A proline, the last of three in a row, marks one edge of the site on this target, an Asp23/Gls24 family envelope stress response protein from Williamsia. Nearby lie alanine-rich helices and a short strand. The binder is a nanobody, and both chains are numbered sequentially. Every structure and binding effect described here was computed, not measured.

Target: MSSDAEVADAVVAATTSVPGVTGLNSGRFGEVATYTAGRRIVGVRLQEFSGEVHIEVDLSRNVMDTADAVRAAAEKASGRTITVIVEDVTVADPPPGEIADHDAVVGTQDPPGLAAADGDR

Starting nanobody: DVQLVESGGGLVQAGGSLGLSCAASGTIVSANSAGWYRQAPGKQREMVATSLRGGGTIYADSAKGRFTISRDNAKNTVYLQMNSLKPEDTAVYYCNYKDLDESGRVRNYWGQGTQVTVSS

Predicted starting complex, target first:
């Protein structure tokens, strides 16, 4: 039987391998974590038959699709029922082979003062 | 600062075997995961196999039973043994390492890719 530490590590690795996941999130006060001997595992909170995974996701992908894929991967990795909480959105680095020769889409992206630009995170 | 060097790609006949390797250098000591992705012409990049910190593995359905990922942490090297190769395995194969920074944010490191071509 796997310890909670081993389960949490497996969940983190599975979650971060899902396309669209940019990070794990420990909550506003750092409250979402699994503690092991000498380690704090960010963004995963486990219970006997369930758990929570708190993530940050890439805004350029469908957030619900990403969350769904994370749930499936985390359930497979843990053998537990997993609730996924999306805490924040971000913009991921482009994949290799992308060339930023025109610096993204010009003229349509940032209406003045209407977007909290950091809020797209 | 991490650099990834892939090797082992090439041309092989259907049913054949090929081994890929990817060595990581730089400041990364232990990756959270290390694995292989591939991208065939006209398709999106897809995960093929991932070796997880702590010893678990994840395989795409298309790779199960045919591909084996392994990792040598002392050498910071991940390997993909590909057996029973099919023409649909033809793609550029990319090594990927992931770690987490102090805030829990994923960092991705990618190799330049190595071509695998499976002829019928």
């Amino acid at each position: 039987m796997s310890s909670d530490a081993e389960v949490a590590d497996a969940v983190v690795a599975a979650t971060t391998s899902v396309p669209g996941v940019t990070g794990l999130n420990s909550g506003r006060f750092g409250e979402v974590a699994t503690y092991t001997a000498g380690r704090r595992i960010v963004g995963v909170r486990l219970q006997e038959f369930s758990g929570e995974v708190h993530i940050e996701v890439d805004l350029s992908r469908n957030v619900m699709d990403t969350a769904d894929a994370v749930r499936a991967a985390a359930e497979k990795a843990s053998g537990r029922t997993i609730t996924v909480i999306v805490e924040d959105v971000t913009v991921a680095d482009p994949p290799p082979g992308e060339i930023a020769d025109h610096d993204a889409v010009v003229g349509t992206q940032d209406p003045p003062g209407l977007a909290a630009a950091d809020g797209d995170r | 600062d991490v650099q990834l060097v892939e090797s082992g790609g090439g041309l092989v006949q259907a049913g054949g075997s090929l081994g890929l390797s990817c060595a990581a250098s730089g400041t990364i000591v232990s990756a959270n995961s290390a694995g292989w992705y591939r991208q065939a012409p006209g398709k999106q990049r897809e995960m093929v196999a991932t070796s997880l910190r702590g010893g678990g593995t994840i395989y795409a359905d298309s790779a199960k039973g045919r591909f084996t990922i392994s990792r040598d942490n002392a050498k910071n090297t991940v390997y993909l043994q590909m057996n029973s190769l099919k023409p649909e395995d033809t793609a550029v194969y990319y090594c990927n390492y992931k770690d987490l920074d102090e805030s829990g944010r994923v960092r991705n490191y990618w190799g330049q890719g190595t071509q695998v071509t499976v002829s019928s």

At the start, the binder's framework residues Arg45 and Trp110 lay against that proline, Pro96. In CDR2, Leu52 and Ile58 rested on the target's Ala13 and Ala14. In CDR3, Gly104 and Val106 made backbone hydrogen bonds with the target's Leu24 and Thr22.

## Variant 1: A31V, G56M

On this prediction, A31V with G56M would make binding weaker. Met56 in CDR2 reached the target's Lys76 and Ala77, which glycine had not, while CDR1 position 31 stayed off the target. The binder shifted, and the added packing does not explain the loss.

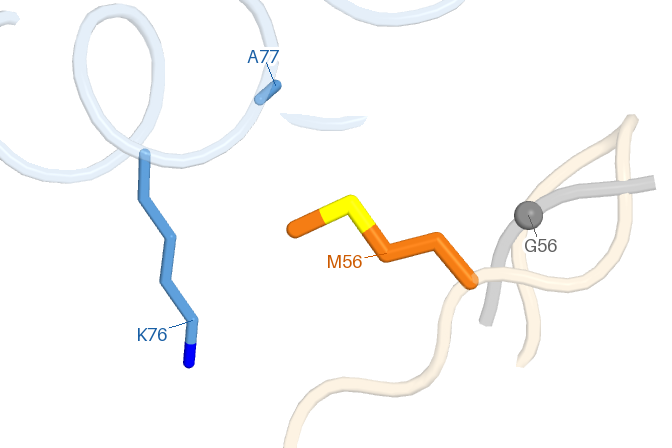
G56M beside the target's Lys76 and Ala77, with the old side chain gray, the new one orange and target residues blue. Only one of the repeated predictions is pictured each time, with dashes for its possible hydrogen bonds; only those that persist from model to model count as bonds in the text.

## Variant 2: D101L

The D101L variant was predicted to bind less well than the starting design. Neither side chain at this CDR3 position held a target contact. The binder moved and its Leu100 settled on the target's Leu24, leaving no evident reason for the decline.

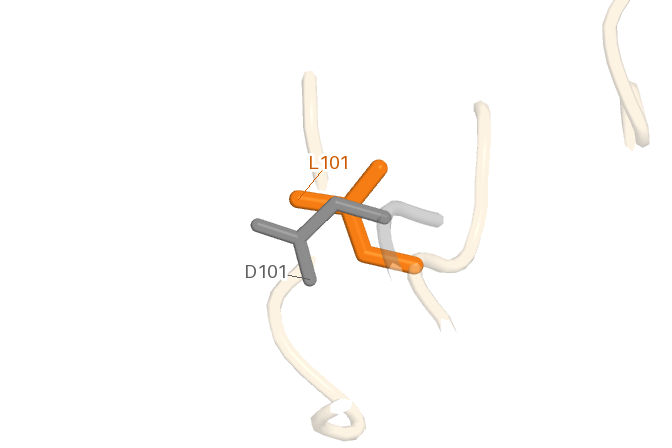
D101L, with no target residue near enough to draw.

## Variant 3: N32D

N32D in CDR1 was predicted to favor binding, and was kept. Asn32 had brushed the target's Val12, Ala13 and Thr16; aspartate brushed only the first two. The binder's Arg53 now packed on the target's Asp9, so the benefit may have come through repositioning.

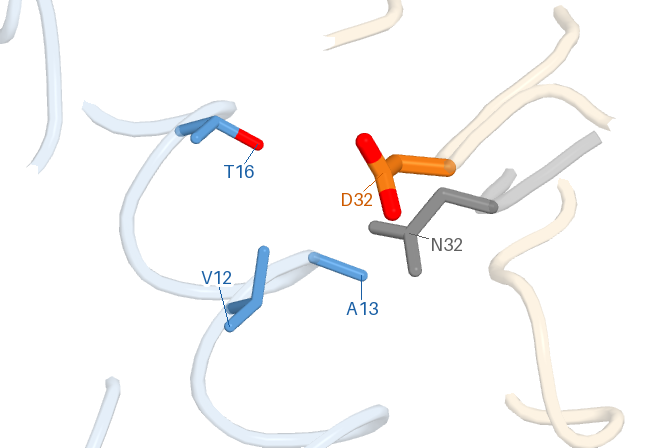
N32D near the target's Val12, Ala13 and Thr16.

## Variant 4: G104T, R105A, R107Y

With G104T, R105A and R107Y, the modelled variant looked like a much poorer binder than the best design so far, and had no reliable placement. Alanine could not preserve Arg105's salt bridge to the target's Glu56, and threonine may have crowded Gly104's backbone pairing with the target's Leu24. Arg107 had held no stable contact.

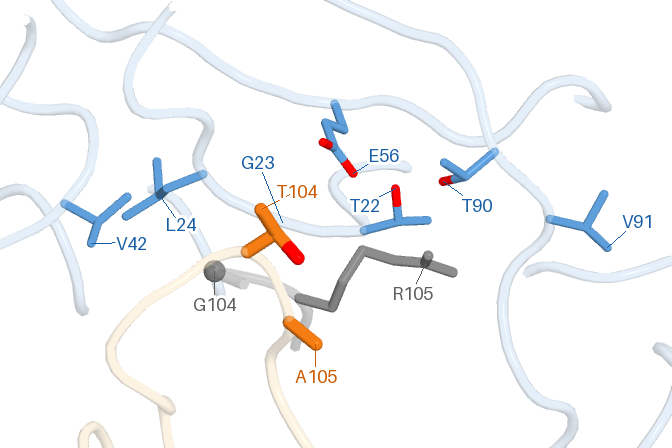
R105A and G104T laid onto the earlier pose, near the target's Thr22, Leu24 and Glu56.

## Variant 5: S103P, G104Y, V106A

In the S103P, G104Y and V106A variant, the predicted interaction was greatly weakened, and docking became uncertain. Ser103 had only grazed the target's Leu24, but Gly104 and Val106 had paired with its strand. Proline and tyrosine plausibly distorted the loop, while alanine offered less to pack on the target's Thr16.

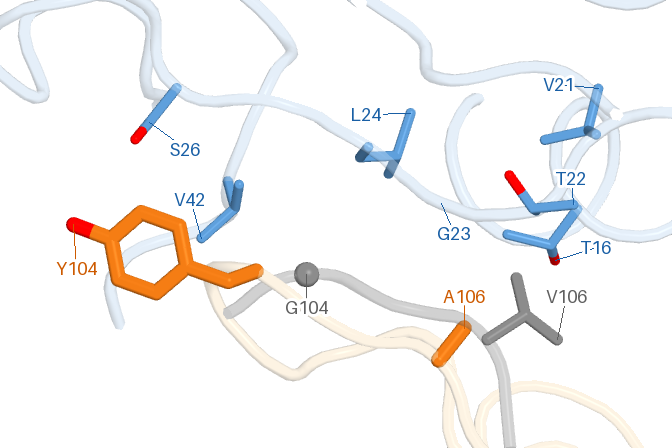
G104Y and V106A laid onto the earlier pose, near the target's Thr16, Thr22 and Leu24.

## Variant 6: D32N, I58L, N108K

With D32N, I58L and N108K, predicted binding went down. Leu58, like isoleucine, made only glancing contact, and Lys108 newly packed on the target's Gly107. Restoring Asn32 coincided with the binder's Arg53 leaving the target's Asp9, undoing the earlier gain.

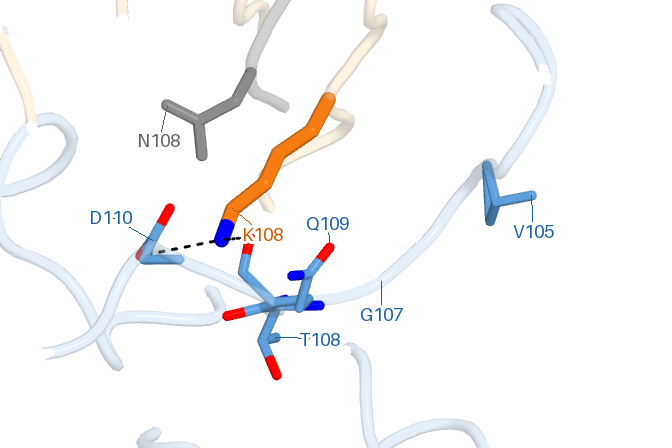
N108K near the target's Gly107, Thr108 and Gln109.

## Variant 7: R53K, N108Q

R53K with N108Q was predicted to make binding stronger, and both were carried forward. Lys53 gave up arginine's packing on the target's Asp9 but escaped the like charge of its Arg39. Position 108 stayed out of contact. The binder's Lys98 gained hydrogen bonds to the backbone of the target's Thr16 and Ser17, where a positive charge should suit the end of a helix.

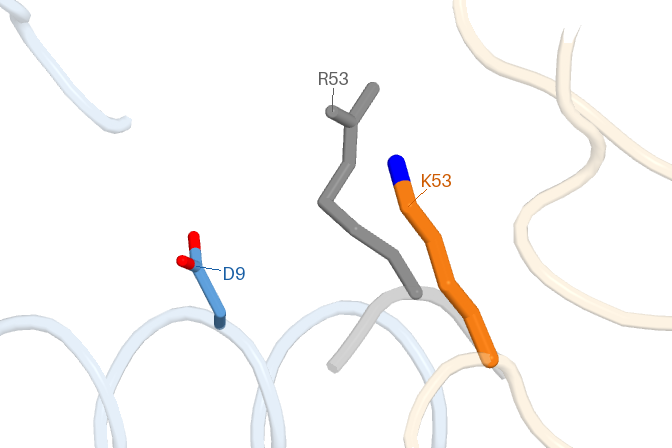
R53K beside the target's Asp9.

## Variant 8: I58F, D101L

The I58F and D101L variant was predicted to bind far worse. Phe58 packed on the target's Ala13, replacing isoleucine's light contacts, while Leu101 remained free. The shifted binder gained a salt bridge from Asp61 to the target's Lys76, but Leu52 left the target's Ala14 and Lys98 lost its hydrogen bonds, apparently a poor trade.

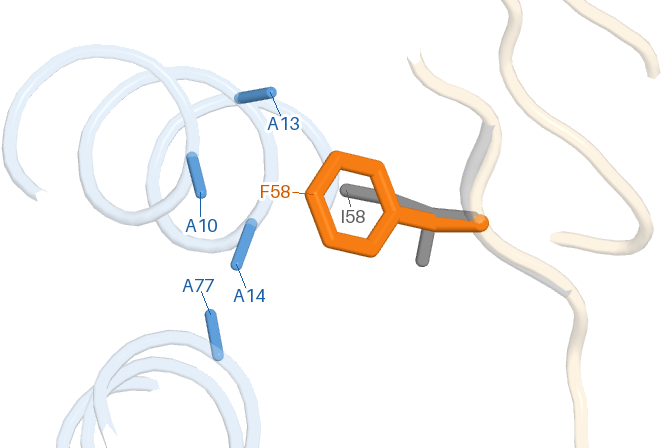
I58F near the target's Ala10, Ala13, Ala14 and Ala77, with the old binder laid onto the new pose.

## Variant 9: L100N, R105N, Q108K

Together, L100N, R105N and Q108K in CDR3 strongly disfavored predicted binding, leaving no dependable pose. Leu100 had packed on the target's Thr16, whereas Arg105 had been marginal and Gln108 out of contact. Losing that hydrophobic side chain is a plausible but unisolated cause.

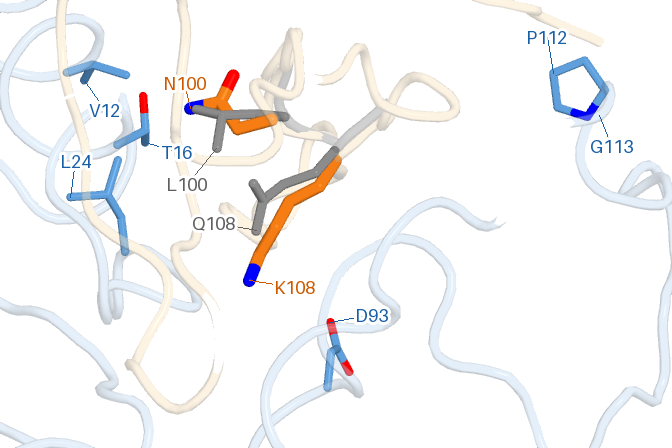
L100N and Q108K near the target's Thr16, Leu24 and Pro112.

## Variant 10: G56L, I58F

The modelled G56L and I58F variant looked like a better binder, and became the best design so far. Leu56 packed on the target's Lys76 and Ala77, and Phe58 on its Ala73, Lys76 and Ala117. Alanines and a lysine's aliphatic stem suit such nonpolar partners. Since Met56 and Phe58 had each appeared in losing variants, the combination probably mattered.

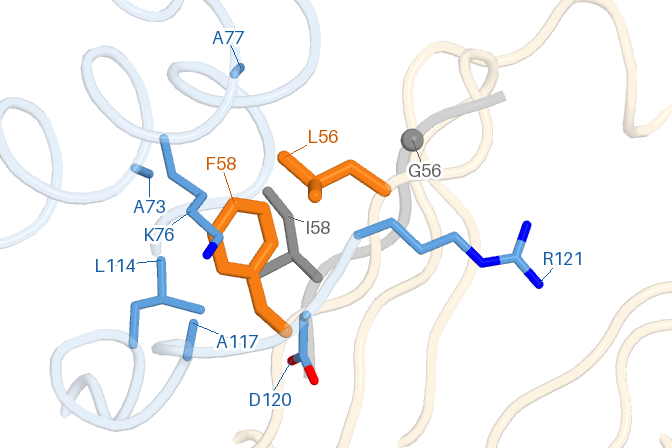
I58F and G56L near the target's Ala73, Lys76, Ala77 and Ala117.

## Variant 11: V29Y, D99E, D101L

With V29Y, D99E and D101L, the computed interaction was greatly weakened. None of these positions held a target contact before or after. The binder's Leu100 gained the target's Leu24 and Val106 lost its Val21, which hardly explains so large a drop.

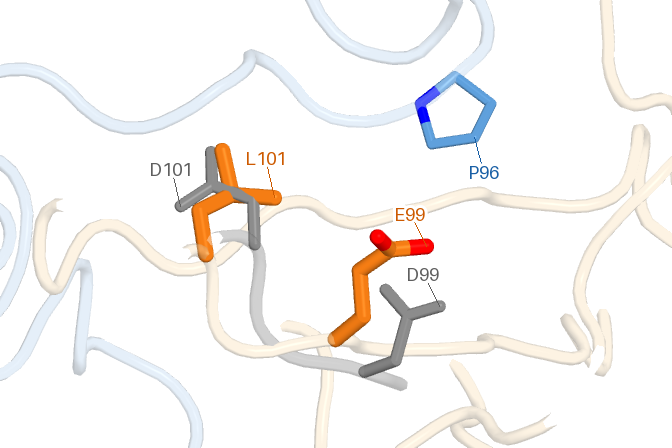
D101L and D99E, with the target's Pro96.

## Variant 12: G55Y, F58M

Under G55Y and F58M, predicted binding fell sharply. Tyr55 found a new contact with the target's Glu6, but Met58 merely skimmed its Ser17. Losing the ring's packing on the target's Ala73, Lys76 and Ala117 was probably costly.

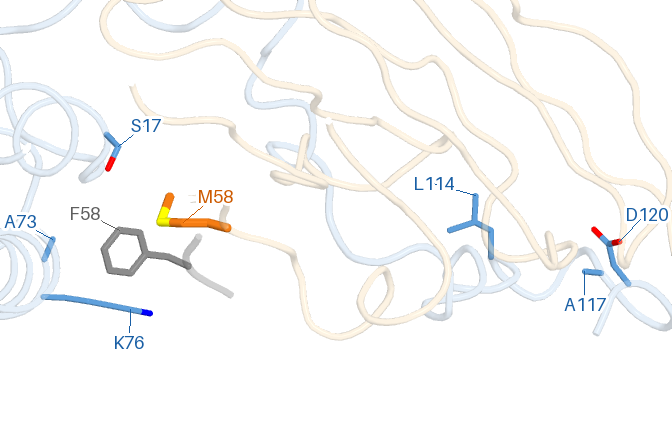
F58M near the target's Ser17, Ala73, Lys76 and Ala117.

## Variant 13: F58W, Y59S, K98E

On this prediction, F58W, Y59S and K98E would make binding much weaker, with no trustworthy pose. Tryptophan may have been too large for Phe58's place, and glutamate could not donate Lys98's hydrogen bonds to the target's Thr16 and Ser17. Tyr59 had made no lasting contact.

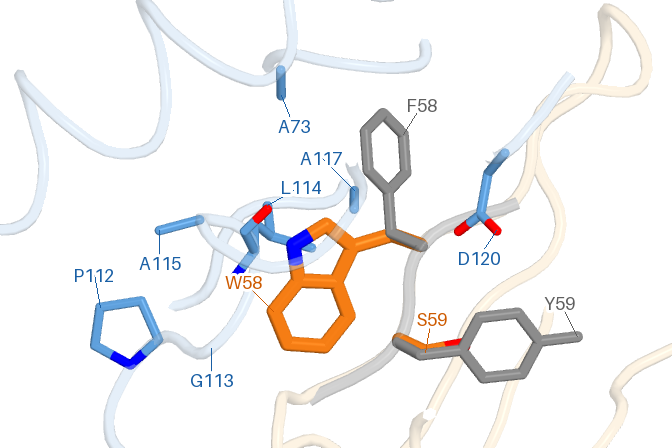
F58W and Y59S laid onto the earlier pose, near the target's Ala73, Leu114 and Ala117.

## Variant 14: G104V, R105E

The G104V and R105E variant was expected to bind far worse, and could not be placed with confidence. Arg105 had only brushed the target's Thr22 and Gly23. Again, a side chain at 104 may have obstructed backbone pairing with the target's Leu24, though the charge reversal could also have contributed.

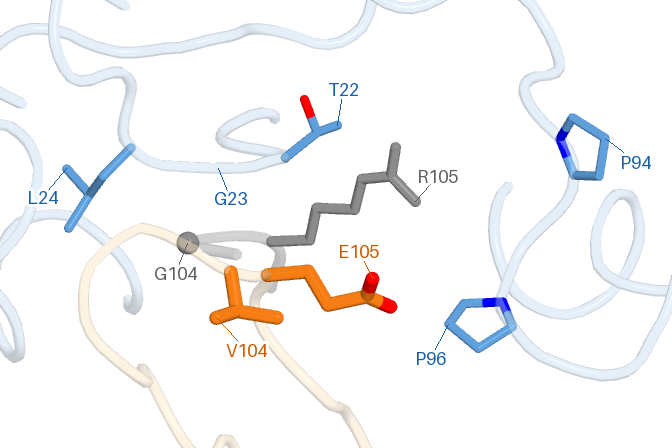
G104V and R105E laid onto the earlier pose, near the target's Thr22, Gly23 and Leu24.

## Variant 15: V29S, D32Q, D101L

V29S, D32Q and D101L together favored predicted binding, and all were retained. Gln32 traded aspartate's packing on the target's Ala13 for light contact with Val12, Ala13 and Thr16; Ser29 and Leu101 stayed clear. The binder's Leu100 and Val106 rearranged as in variant 11, with the opposite outcome, so the contacts leave this gain unexplained.

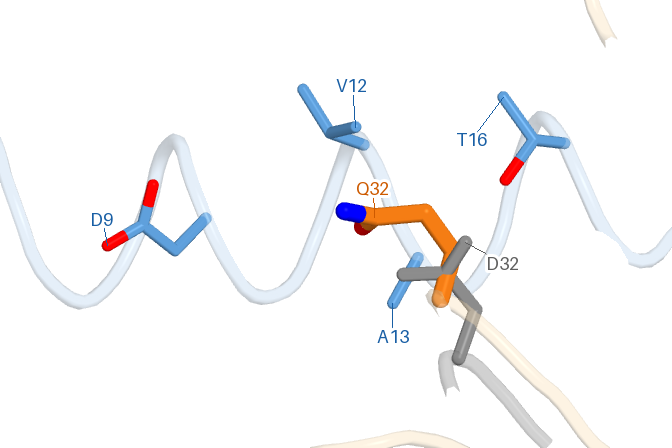
D32Q near the target's Asp9, Val12, Ala13 and Thr16.

## Variant 16: V106A, R107K

The modelled V106A and R107K variant looked like a poorer binder than the best design so far. Ala106 kept its hold on the target's Thr22 but lost Thr16. Lys107 preserved neither arginine's packing on the target's Pro112 nor its hydrogen bond to the Gly113 backbone. Closer packing by the binder's Gln32 apparently did not compensate.

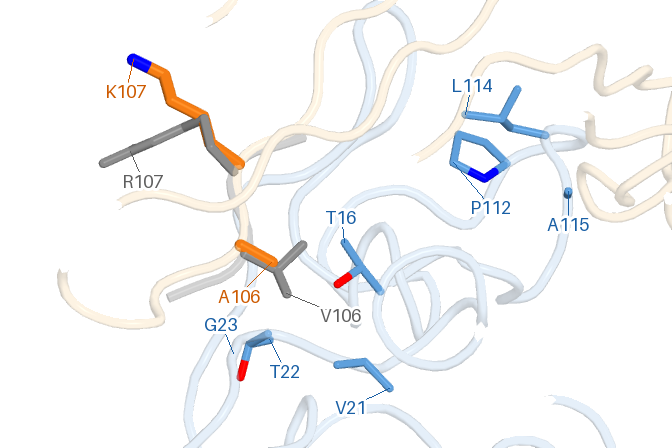
V106A and R107K near the target's Thr16, Thr22 and Pro112.

## Variant 17: V106H

In the V106H variant, the predicted interaction was greatly weakened and the binder docked differently. Histidine only grazed the target's Thr16, losing valine's packing and its backbone bond to the target's Thr22. The larger, more polar ring probably did not fit between the threonines.

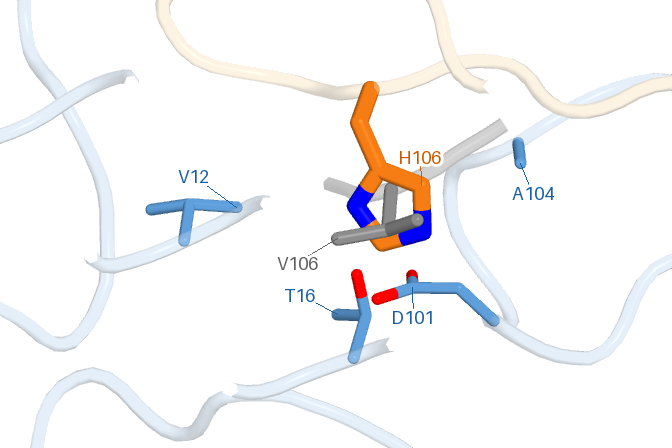
V106H near the target's Val12 and Thr16, with the old binder laid onto the new pose.

## Variant 18: S30A, S33G

With S30A and S33G, predicted binding declined. Position 30 stayed out of contact, and Gly33 lost serine's faint touch on the target's Ser17. That explains little, though glycine may have loosened CDR1.

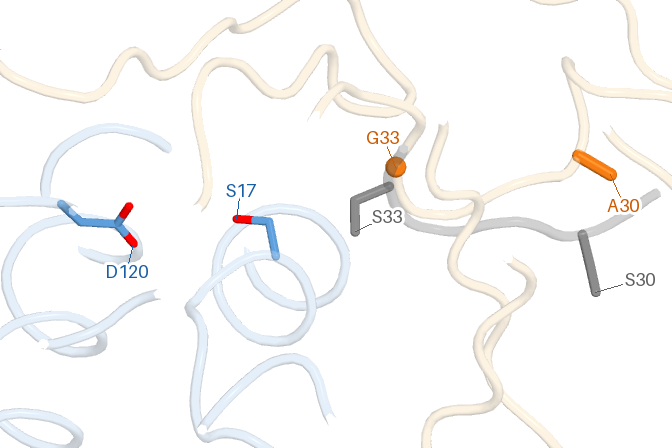
S33G and S30A, with the target's Ser17 and Asp120.

## What the target wants

The best design was variant 15, carrying V29S, D32Q, R53K, G56L, I58F, D101L and N108Q. It was predicted to bind far better than the start, through a confidently modelled interface.

Final nanobody: DVQLVESGGGLVQAGGSLGLSCAASGTISSAQSAGWYRQAPGKQREMVATSLKGGLTFYADSAKGRFTISRDNAKNTVYLQMNSLKPEDTAVYYCNYKDLLESGRVRQYWGQGTQVTVSS

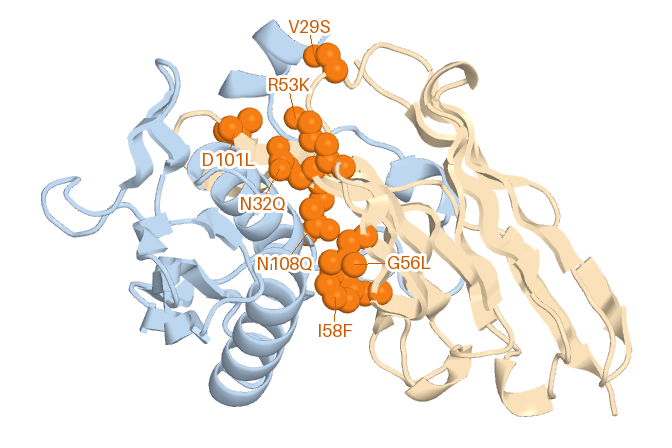
The final complex, target pale blue and binder pale orange, with side chains that differ from the start as orange spheres.

The predictions favor a CDR3 that pairs with the target's strand, with glycine at 104 against Leu24 and a compact, nonpolar valine at 106 against Thr16 and Thr22. Around these, the binder's Leu100 covered the target's Leu24, Lys98 bonded to the Ser17 backbone, and Arg107 reached Pro112 and Gly113. The target's helices favor nonpolar CDR2 side chains: Leu52 on Ala13 and Ala14, and Leu56 with Phe58 around Lys76. In the framework, Tyr37 and Met47 covered the target's Pro19, and Arg45 and Trp110 met its Pro95–Pro96 stretch.

The predictions argue most directly against histidine at binder position 106. They also discourage any side chain at 104, an acid at 98, a polar residue at 100, and replacing Phe58 or Arg107, although these were only tested alongside other substitutions.